We start with an 80-residue helical minibinder, set against a DUF928 domain-containing protein from Limnospira, or possibly a single domain of it.

Here is the target: MTALVPTQNWGYTLSAHPKFWFYLTASKDSSWSAEFELQDPRKNRLVEFSLTVNPGLIAVTLPEDIYLEETETNYYWRLSIICEPSDRTGDLVVRGEVLKRELDQDLQAQIRDKSGRDLALVYAANSIWFDLLTLVMKFREEQPDNPIYREDWQELLGAIDLPKSIIENGEL

And here is the starting design: MSEEEEIEELKAWLQSLFESLSSSDSDDDELKLRAYRLLIIAQPAFQAFRHSGGSNRYARDAFEHLRNRVRAFRDFLRRR

Modelled complex:
Amino acid sequence: MTALVPTQNWGYTLSAHPKFWFYLTASKDSSWSAEFELQDPRKNRLVEFSLTVNPGLIAVTLPEDIYLEETETNYYWRLSIICEPSDRTGDLVVRGEVLKRELDQDLQAQIRDKSGRDLALVYAANSIWFDLLTLVMKFREEQPDNPIYREDWQELLGAIDLPKSIIENGEL
Amino acid sequence: MSEEEEIEELKAWLQSLFESLSSSDSDDDELKLRAYRLLIIAQPAFQAFRHSGGSNRYARDAFEHLRNRVRAFRDFLRRR
Repeated sequence: MTALVPTQNWGYTLSAHPKFWFYLTASKDSSWSAEFELQDPRKNRLVEFSLTVNPGLIAVTLPEDIYLEETETNYYWRLSIICEPSDRTGDLVVRGEVLKRELDQDLQAQIRDKSGRDLALVYAANSIWFDLLTLVMKFREEQPDNPIYREDWQELLGAIDLPKSIIENGEL
Repeated sequence: MSEEEEIEELKAWLQSLFESLSSSDSDDDELKLRAYRLLIIAQPAFQAFRHSGGSNRYARDAFEHLRNRVRAFRDFLRRR
């Protein structure tokens, strides 16, 4: 299982409520129990919850009342796939960090009145990976037949070292 | 030139490219698309290299890929 996050599983967001994306390589006939945990900058648990995941692309959404309120410091996330409920030592675990950047005057000016791919350009140029990935997924959802948005998605996945066969065949 | 120096030059060049596109009312959609896709792969490559110092295979492969894409982009610019 791979987090859709650059090397060392960390990246920036401007969002207080980012989505976390993962890819699970397994038989498409399977369904897995999982647990997601988020910790604040002091390593205190903000939330832990259970979800059911299927092979392929996984989106994890935080509960509505959980926010990344602090800027310029790390939050810590973990996704655990429970392979054997009676023996948790066998969990498949991926973990990493997310840093909420301060929306300073310069960045605000770059973003002002931008949408679509102009906004994605700003996110890409400023290394705001979480928001870039979520925005590109939105483009694909809105225009699933648009080859430009499919190619954009392929570039994102290639940038995080996913195999090309997964990218091309992953029903995304 | 050392790899560290090359990386800093690429960062500066990419920043200059972005600023040029942001300040322009140009209708050159192909240029914007190519620049956008170049920026998508550039930041993960810089992050991988900064973290490992270029010593692991992923960082080397990511940076070689970026270098090739920059070359292709510059060739595209020459043809315009």

Every structure here is a model, and whether a mutation raises, lowers or preserves binding is judged by computation, not measured.

The binder's second helix makes most of the contact. At one end, its Y36, L39 and I40 lie across the target's helices, while its R37 forms salt bridges with target E151 and D152. Further along, binder Q43, P44, Q47 and H51 meet the target's loops and the strand residue W10. The first helix contributes F18, and the third contributes Y58 and R69. This design is our current lead, and each variant is made from, and compared with, whichever design leads at the time.

R69L versus the current lead: predicted to be much weaker. R69, on the binder's third helix, forms a salt bridge with target E155. With leucine there, the binder has no reliable modelled position on the target. Leucine cannot pair with a carboxylate, so the lost bridge is the likely cause.

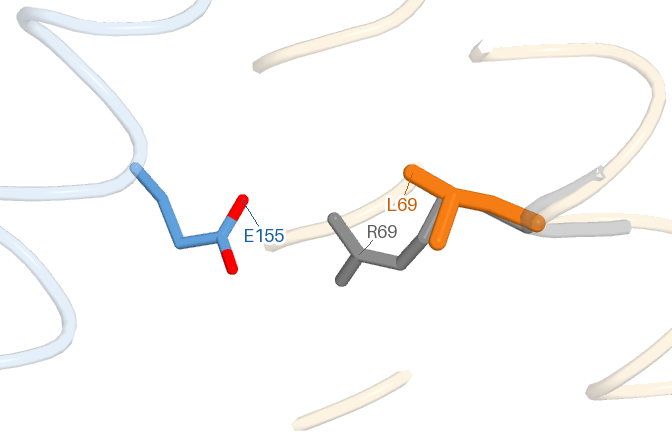
R69L near target E155, with the variant laid onto the earlier design's pose; in the close-ups, the old side chain is gray, the new one orange and target residues blue. In every panel, a dashed line is a polar contact in that particular model; some don't hold up in repeat predictions, and the text doesn't count them.

For F18M, the computed verdict is destabilizing for binding. F18 rests against target Q110, L121, V122 and A125, a mostly nonpolar patch. The methionine variant cannot be placed with confidence, but I would infer that a flexible chain covers this patch less well than a broad, flat ring.

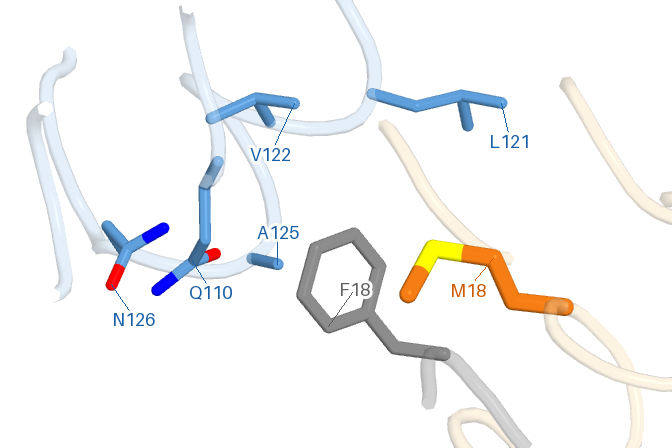
F18M beside target Q110, L121, V122 and A125.

Q47E leaves us with a far weaker binder, by prediction. Q47 hydrogen-bonds to the backbone of target T7 and W10 and leans on W10. With glutamate, the pose becomes uncertain. The shape is nearly the same, so the trouble is probably chemical: a hydrogen-bond donor is gone, and a charge has arrived.

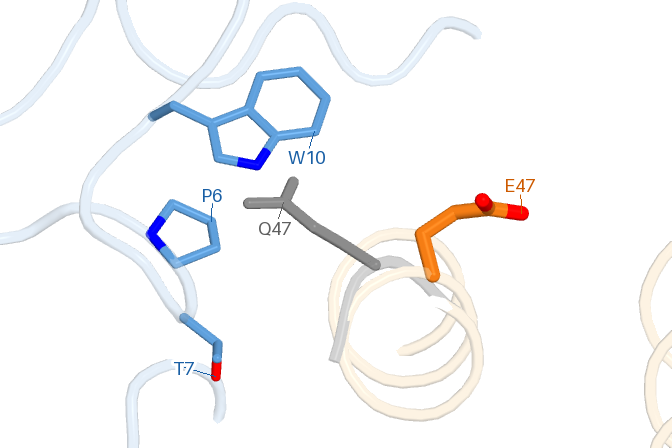
Q47E near target P6, T7 and W10, with the variant laid onto the earlier design's pose.

The Q43R variant's engagement with the target likely fades sharply. Q43, midway along the second helix, sits against target S127. Arginine gives no dependable pose, and may be too long or too charged for that spot.

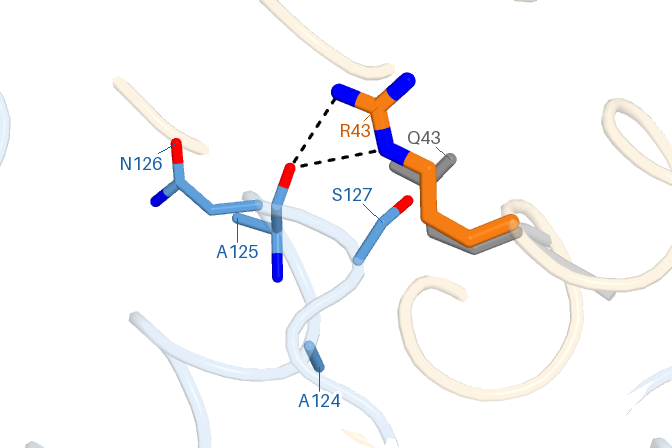
Q43R beside target A124, A125, N126 and S127.

R69K against the current lead is predicted to be weaker. Lysine keeps the positive charge that paired with target E155, and costs less than leucine did, yet the pose is again unresolved. Charge seems to be only part of the story, and arginine's reach and forked tip may matter too.

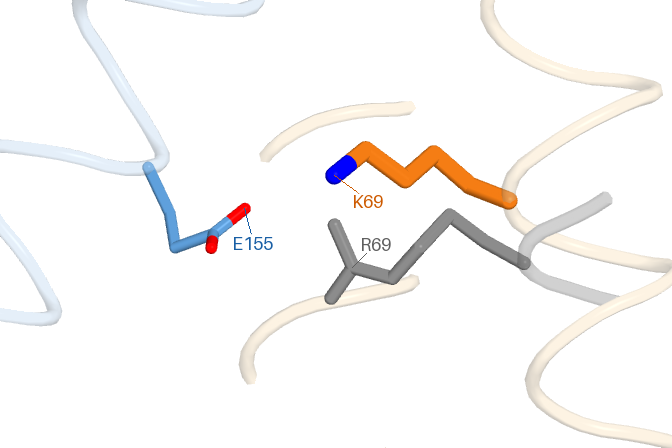
R69K near target E155.

R50S comes out as stabilizing for binding in the model. Neither arginine nor serine at this second-helix position holds a lasting contact with the target, so the contacts do not explain the gain. The variant becomes the current lead.

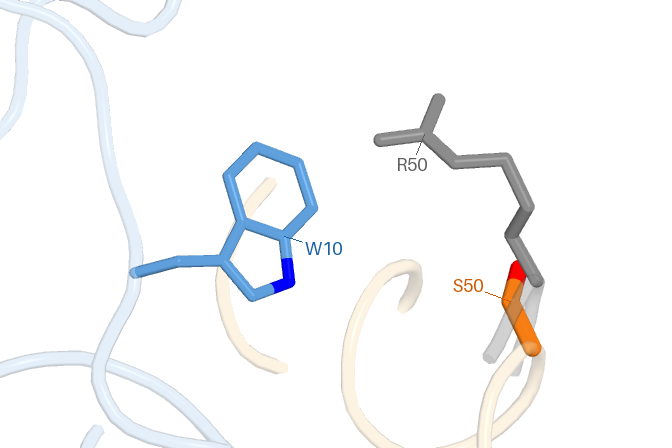
R50S near target W10.

S52Y gives us a much stronger predicted binder. The serine had no persistent contact, whereas tyrosine reaches the target's N-terminal loop, lying against T7 and Q8 and hydrogen-bonding to the T7 backbone. Its neighbours shift as well. Binder Q43 trades a hydrogen bond with target S127 for one with the A125 backbone, Q47 trades the T7 backbone for Q8 and S127, and P44 leaves target P6. The gain plausibly comes from a large ring extending the interface. We carry S52Y forward with R50S.

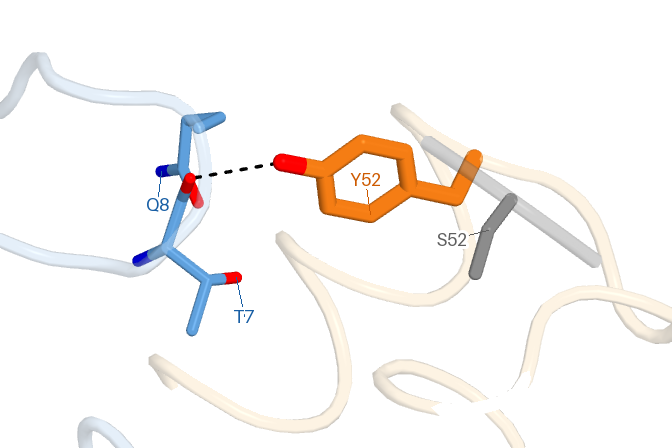
S52Y beside target T7 and Q8.

With Y58D, engagement with the target likely fades. Y58 lies against target D161, while aspartate makes no stable contact. Several of the shifts we just saw also reverse, with binder P44 returning to target P6 and Q47 to the T7 backbone. Placing a negative charge near D161 may be the problem.

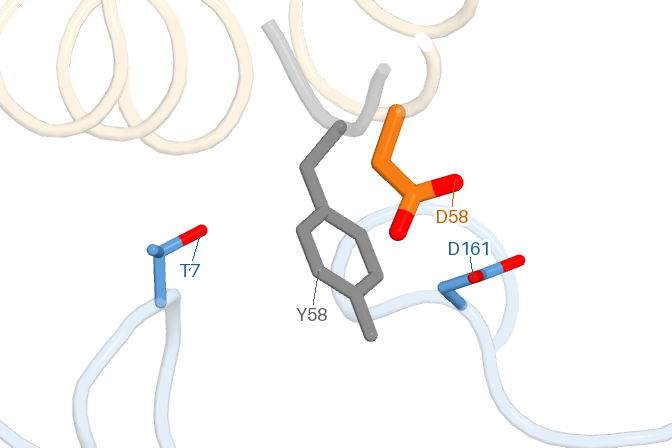
Y58D near target T7 and D161.

Y36F versus the current lead: stronger, in the prediction. Y36 sits among target A120, L121, A124 and D152. Phenylalanine keeps those contacts and adds R117 and L132, which suggests that the ring settles better into this largely nonpolar site without its hydroxyl. The gain comes even though binder R37 now lies near the like-charged target R117. This is our new lead, carrying R50S, S52Y and Y36F.

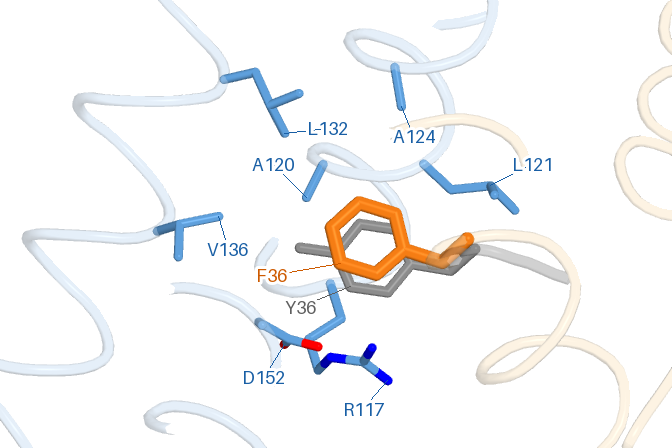
Y36F among target R117, A120, L121, A124, L132 and D152.

The computed verdict on Y58N is neutral for binding. Asparagine gives up the tyrosine's contact with target D161, just as aspartate did, but at no apparent cost. Although the lead has changed in between, this points to aspartate's charge as the earlier problem. We keep the tyrosine.

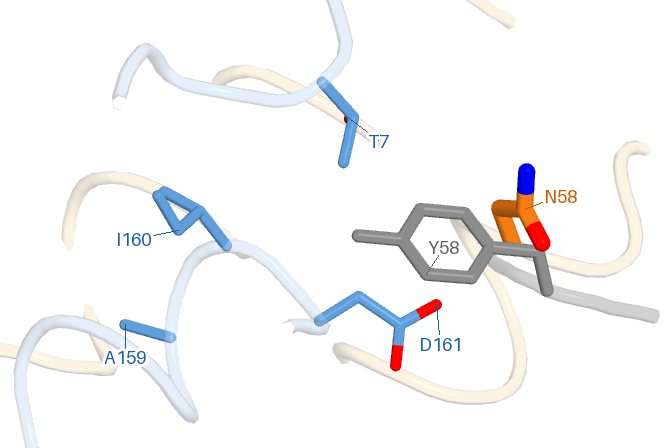
Y58N near target T7, A159, I160 and D161.

L33W leaves an equally good binder, as modelled. L33, early in the second helix, only grazes target R117, I148 and D152. Tryptophan lies against R117, D118 and L121, so a bigger side chain can find more contact without any predicted benefit. The lead is unchanged.

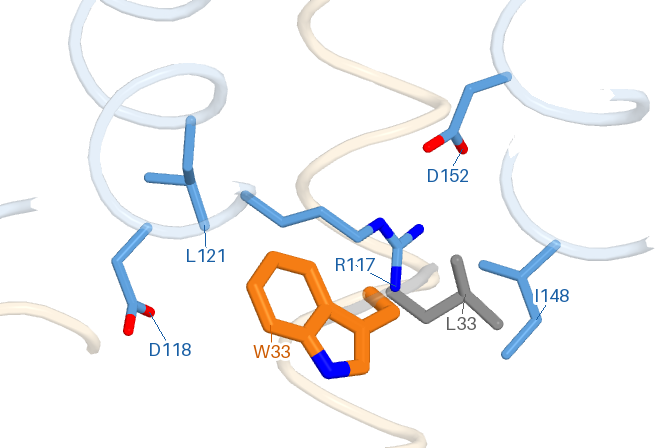
L33W near target R117, D118, L121, I148 and D152.

The F18P variant's hold on the target likely weakens. Proline still touches target L121, V122 and A125 but loses Q110. Elsewhere, binder K32 comes against target L121, and R37 moves away from target R117. Proline may disturb the first helix, and taken with methionine, it suggests that this patch prefers the full aromatic ring.

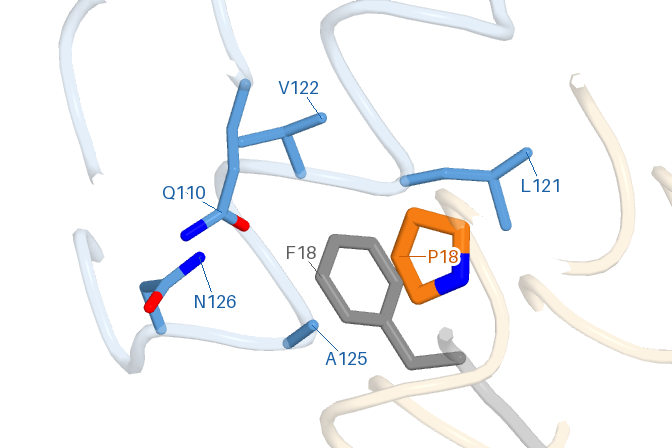
F18P beside target Q110, L121, V122 and A125.

Q43R, now set against the current lead, is predicted to be weaker. Here Q43 both touches target S127 and hydrogen-bonds to it, and arginine keeps the touch but loses the bond. Binder L33 settles against target I148, and R37 draws away from target R117. Arginine has fallen short in both backgrounds, probably because glutamine's smaller, neutral amide suits this site better.

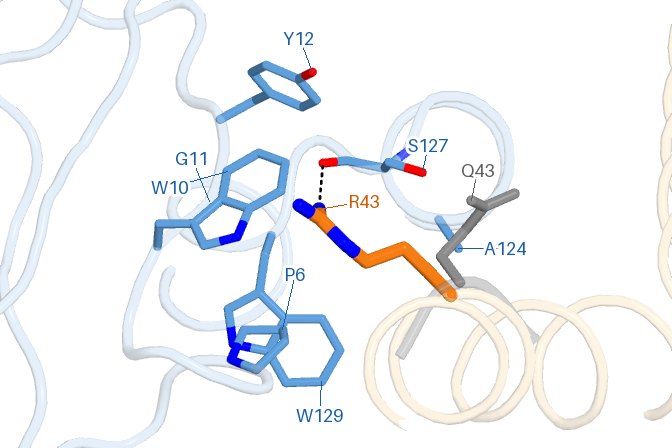
Q43R among target P6, W10, Y12, A124, S127 and W129.

E19A is computed to be neutral for binding. Although it is next to F18 on the first helix, neither glutamate nor alanine here keeps contact with the target. The lead stays as it is.

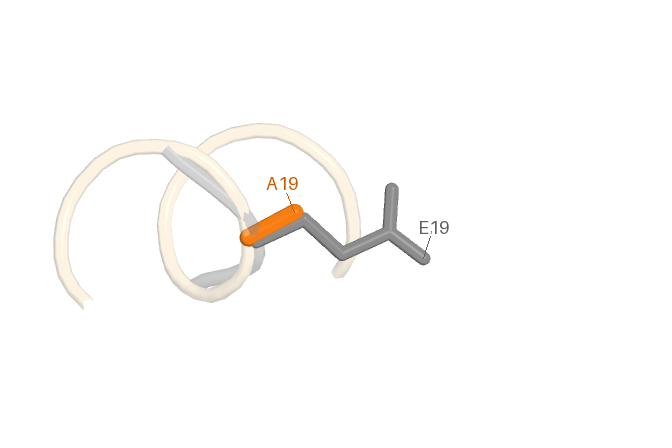
E19A, with no target residue close enough to be drawn.

K32D leaves us a weaker binder in the model. In the current lead, K32 forms a salt bridge with target D118. Aspartate loses it and merely brushes L121, while binder R37 again moves off target R117. Reversing the charge presumably turns an attraction into a repulsion.

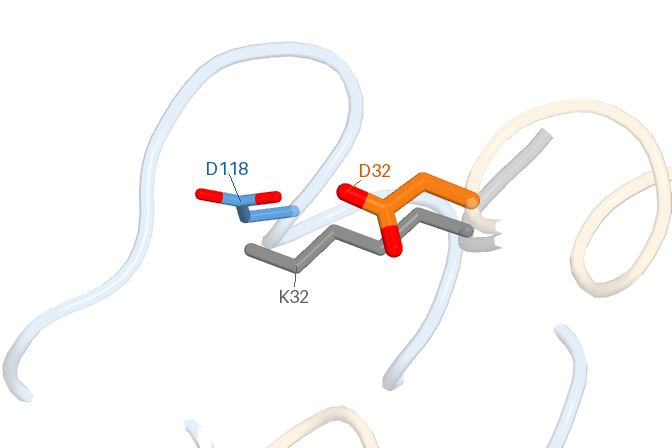
K32D near target D118.

With H51D, engagement likely remains steady. H51 rests against target T7 and Q8 and hydrogen-bonds to Q8. Aspartate hydrogen-bonds to T7 and W10, makes a backbone hydrogen bond with Q8, and lies against Q8 and W10. Binder Q47 also picks up target P6, and Y58 picks up T7. One polar arrangement seems to stand in for another, so we keep histidine.

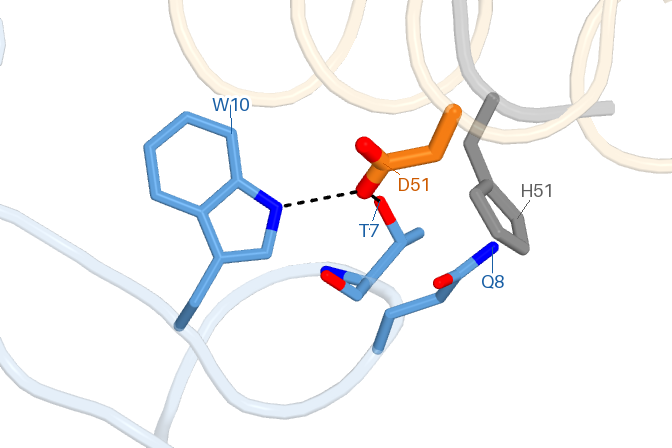
H51D beside target T7, Q8 and W10.

Y58I versus the current lead: predicted to be equivalent. Isoleucine also loses the contact with target D161, and is not carried forward. With a polar and a nonpolar replacement both tolerated, the ring looks dispensable, and only the acidic replacement has cost anything.

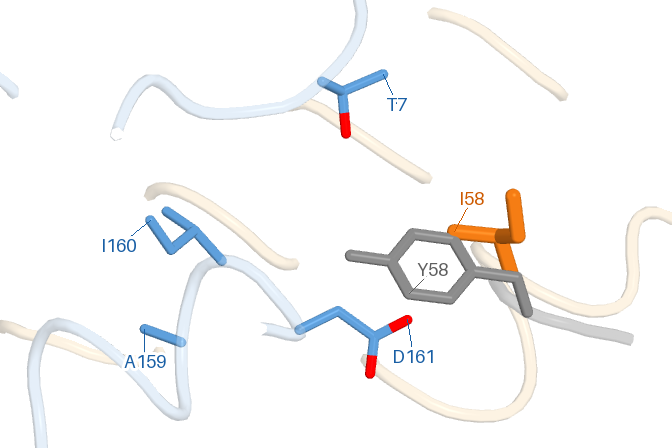
Y58I near target T7, A159, I160 and D161.

For L33I, the modelled verdict is neutral for binding. Leucine's glancing contacts with target R117, I148 and D152 give way to a firmer one with I148 alone. As with tryptophan, the contacts change and the outcome does not, so leucine stays.

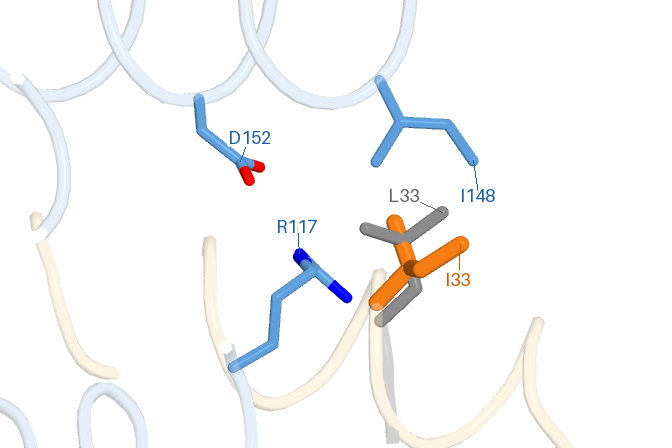
L33I near target R117, I148 and D152.

The best design overall, then, carries R50S, S52Y and Y36F. It is predicted to bind far better than the start, and its interface is modelled with confidence.

Here is its sequence: MSEEEEIEELKAWLQSLFESLSSSDSDDDELKLRAFRLLIIAQPAFQAFSHYGGSNRYARDAFEHLRNRVRAFRDFLRRR

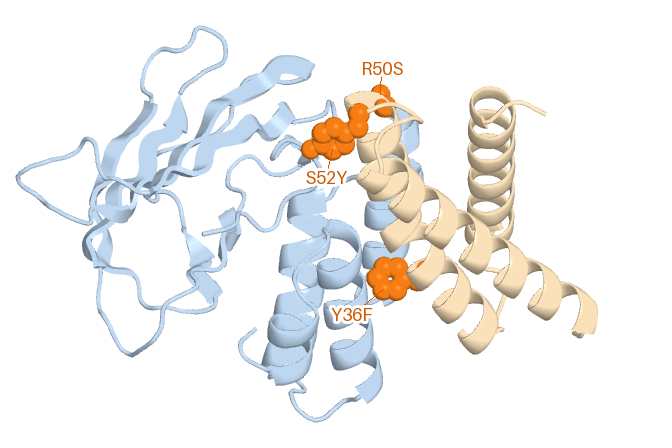
The whole final complex, with the target in pale blue, the binder in pale orange and the side chains that differ from the start as orange spheres.

So what does this target want from a binder? The predictions favor aromatic rings on its nonpolar helical surface: phenylalanine at binder position 18 over target L121, V122 and A125, and phenylalanine over tyrosine at 36, reaching L132. They favor tyrosine at 52, which rests on target T7 in the final model and brings the largest gain. They also favor serine over arginine at 50, for reasons the contacts do not reveal.

On the polar side, the predictions favor glutamine at binder positions 43 and 47, hydrogen-bonding to target S127 and to the T7 and W10 backbone. They favor positive charges facing the target's acids, with lysine at 32 for D118 and arginine specifically at 69 for E155. Binder R37, L39, I40, I41 and P44 also line the interface, but we have not varied them.

Positions 19, 33, 51 and 58 allow some freedom. What the predictions disfavor is an acid at 32, 47 or 58, arginine at 43, methionine or proline in place of the ring at 18, and leucine or even lysine in place of the arginine at 69.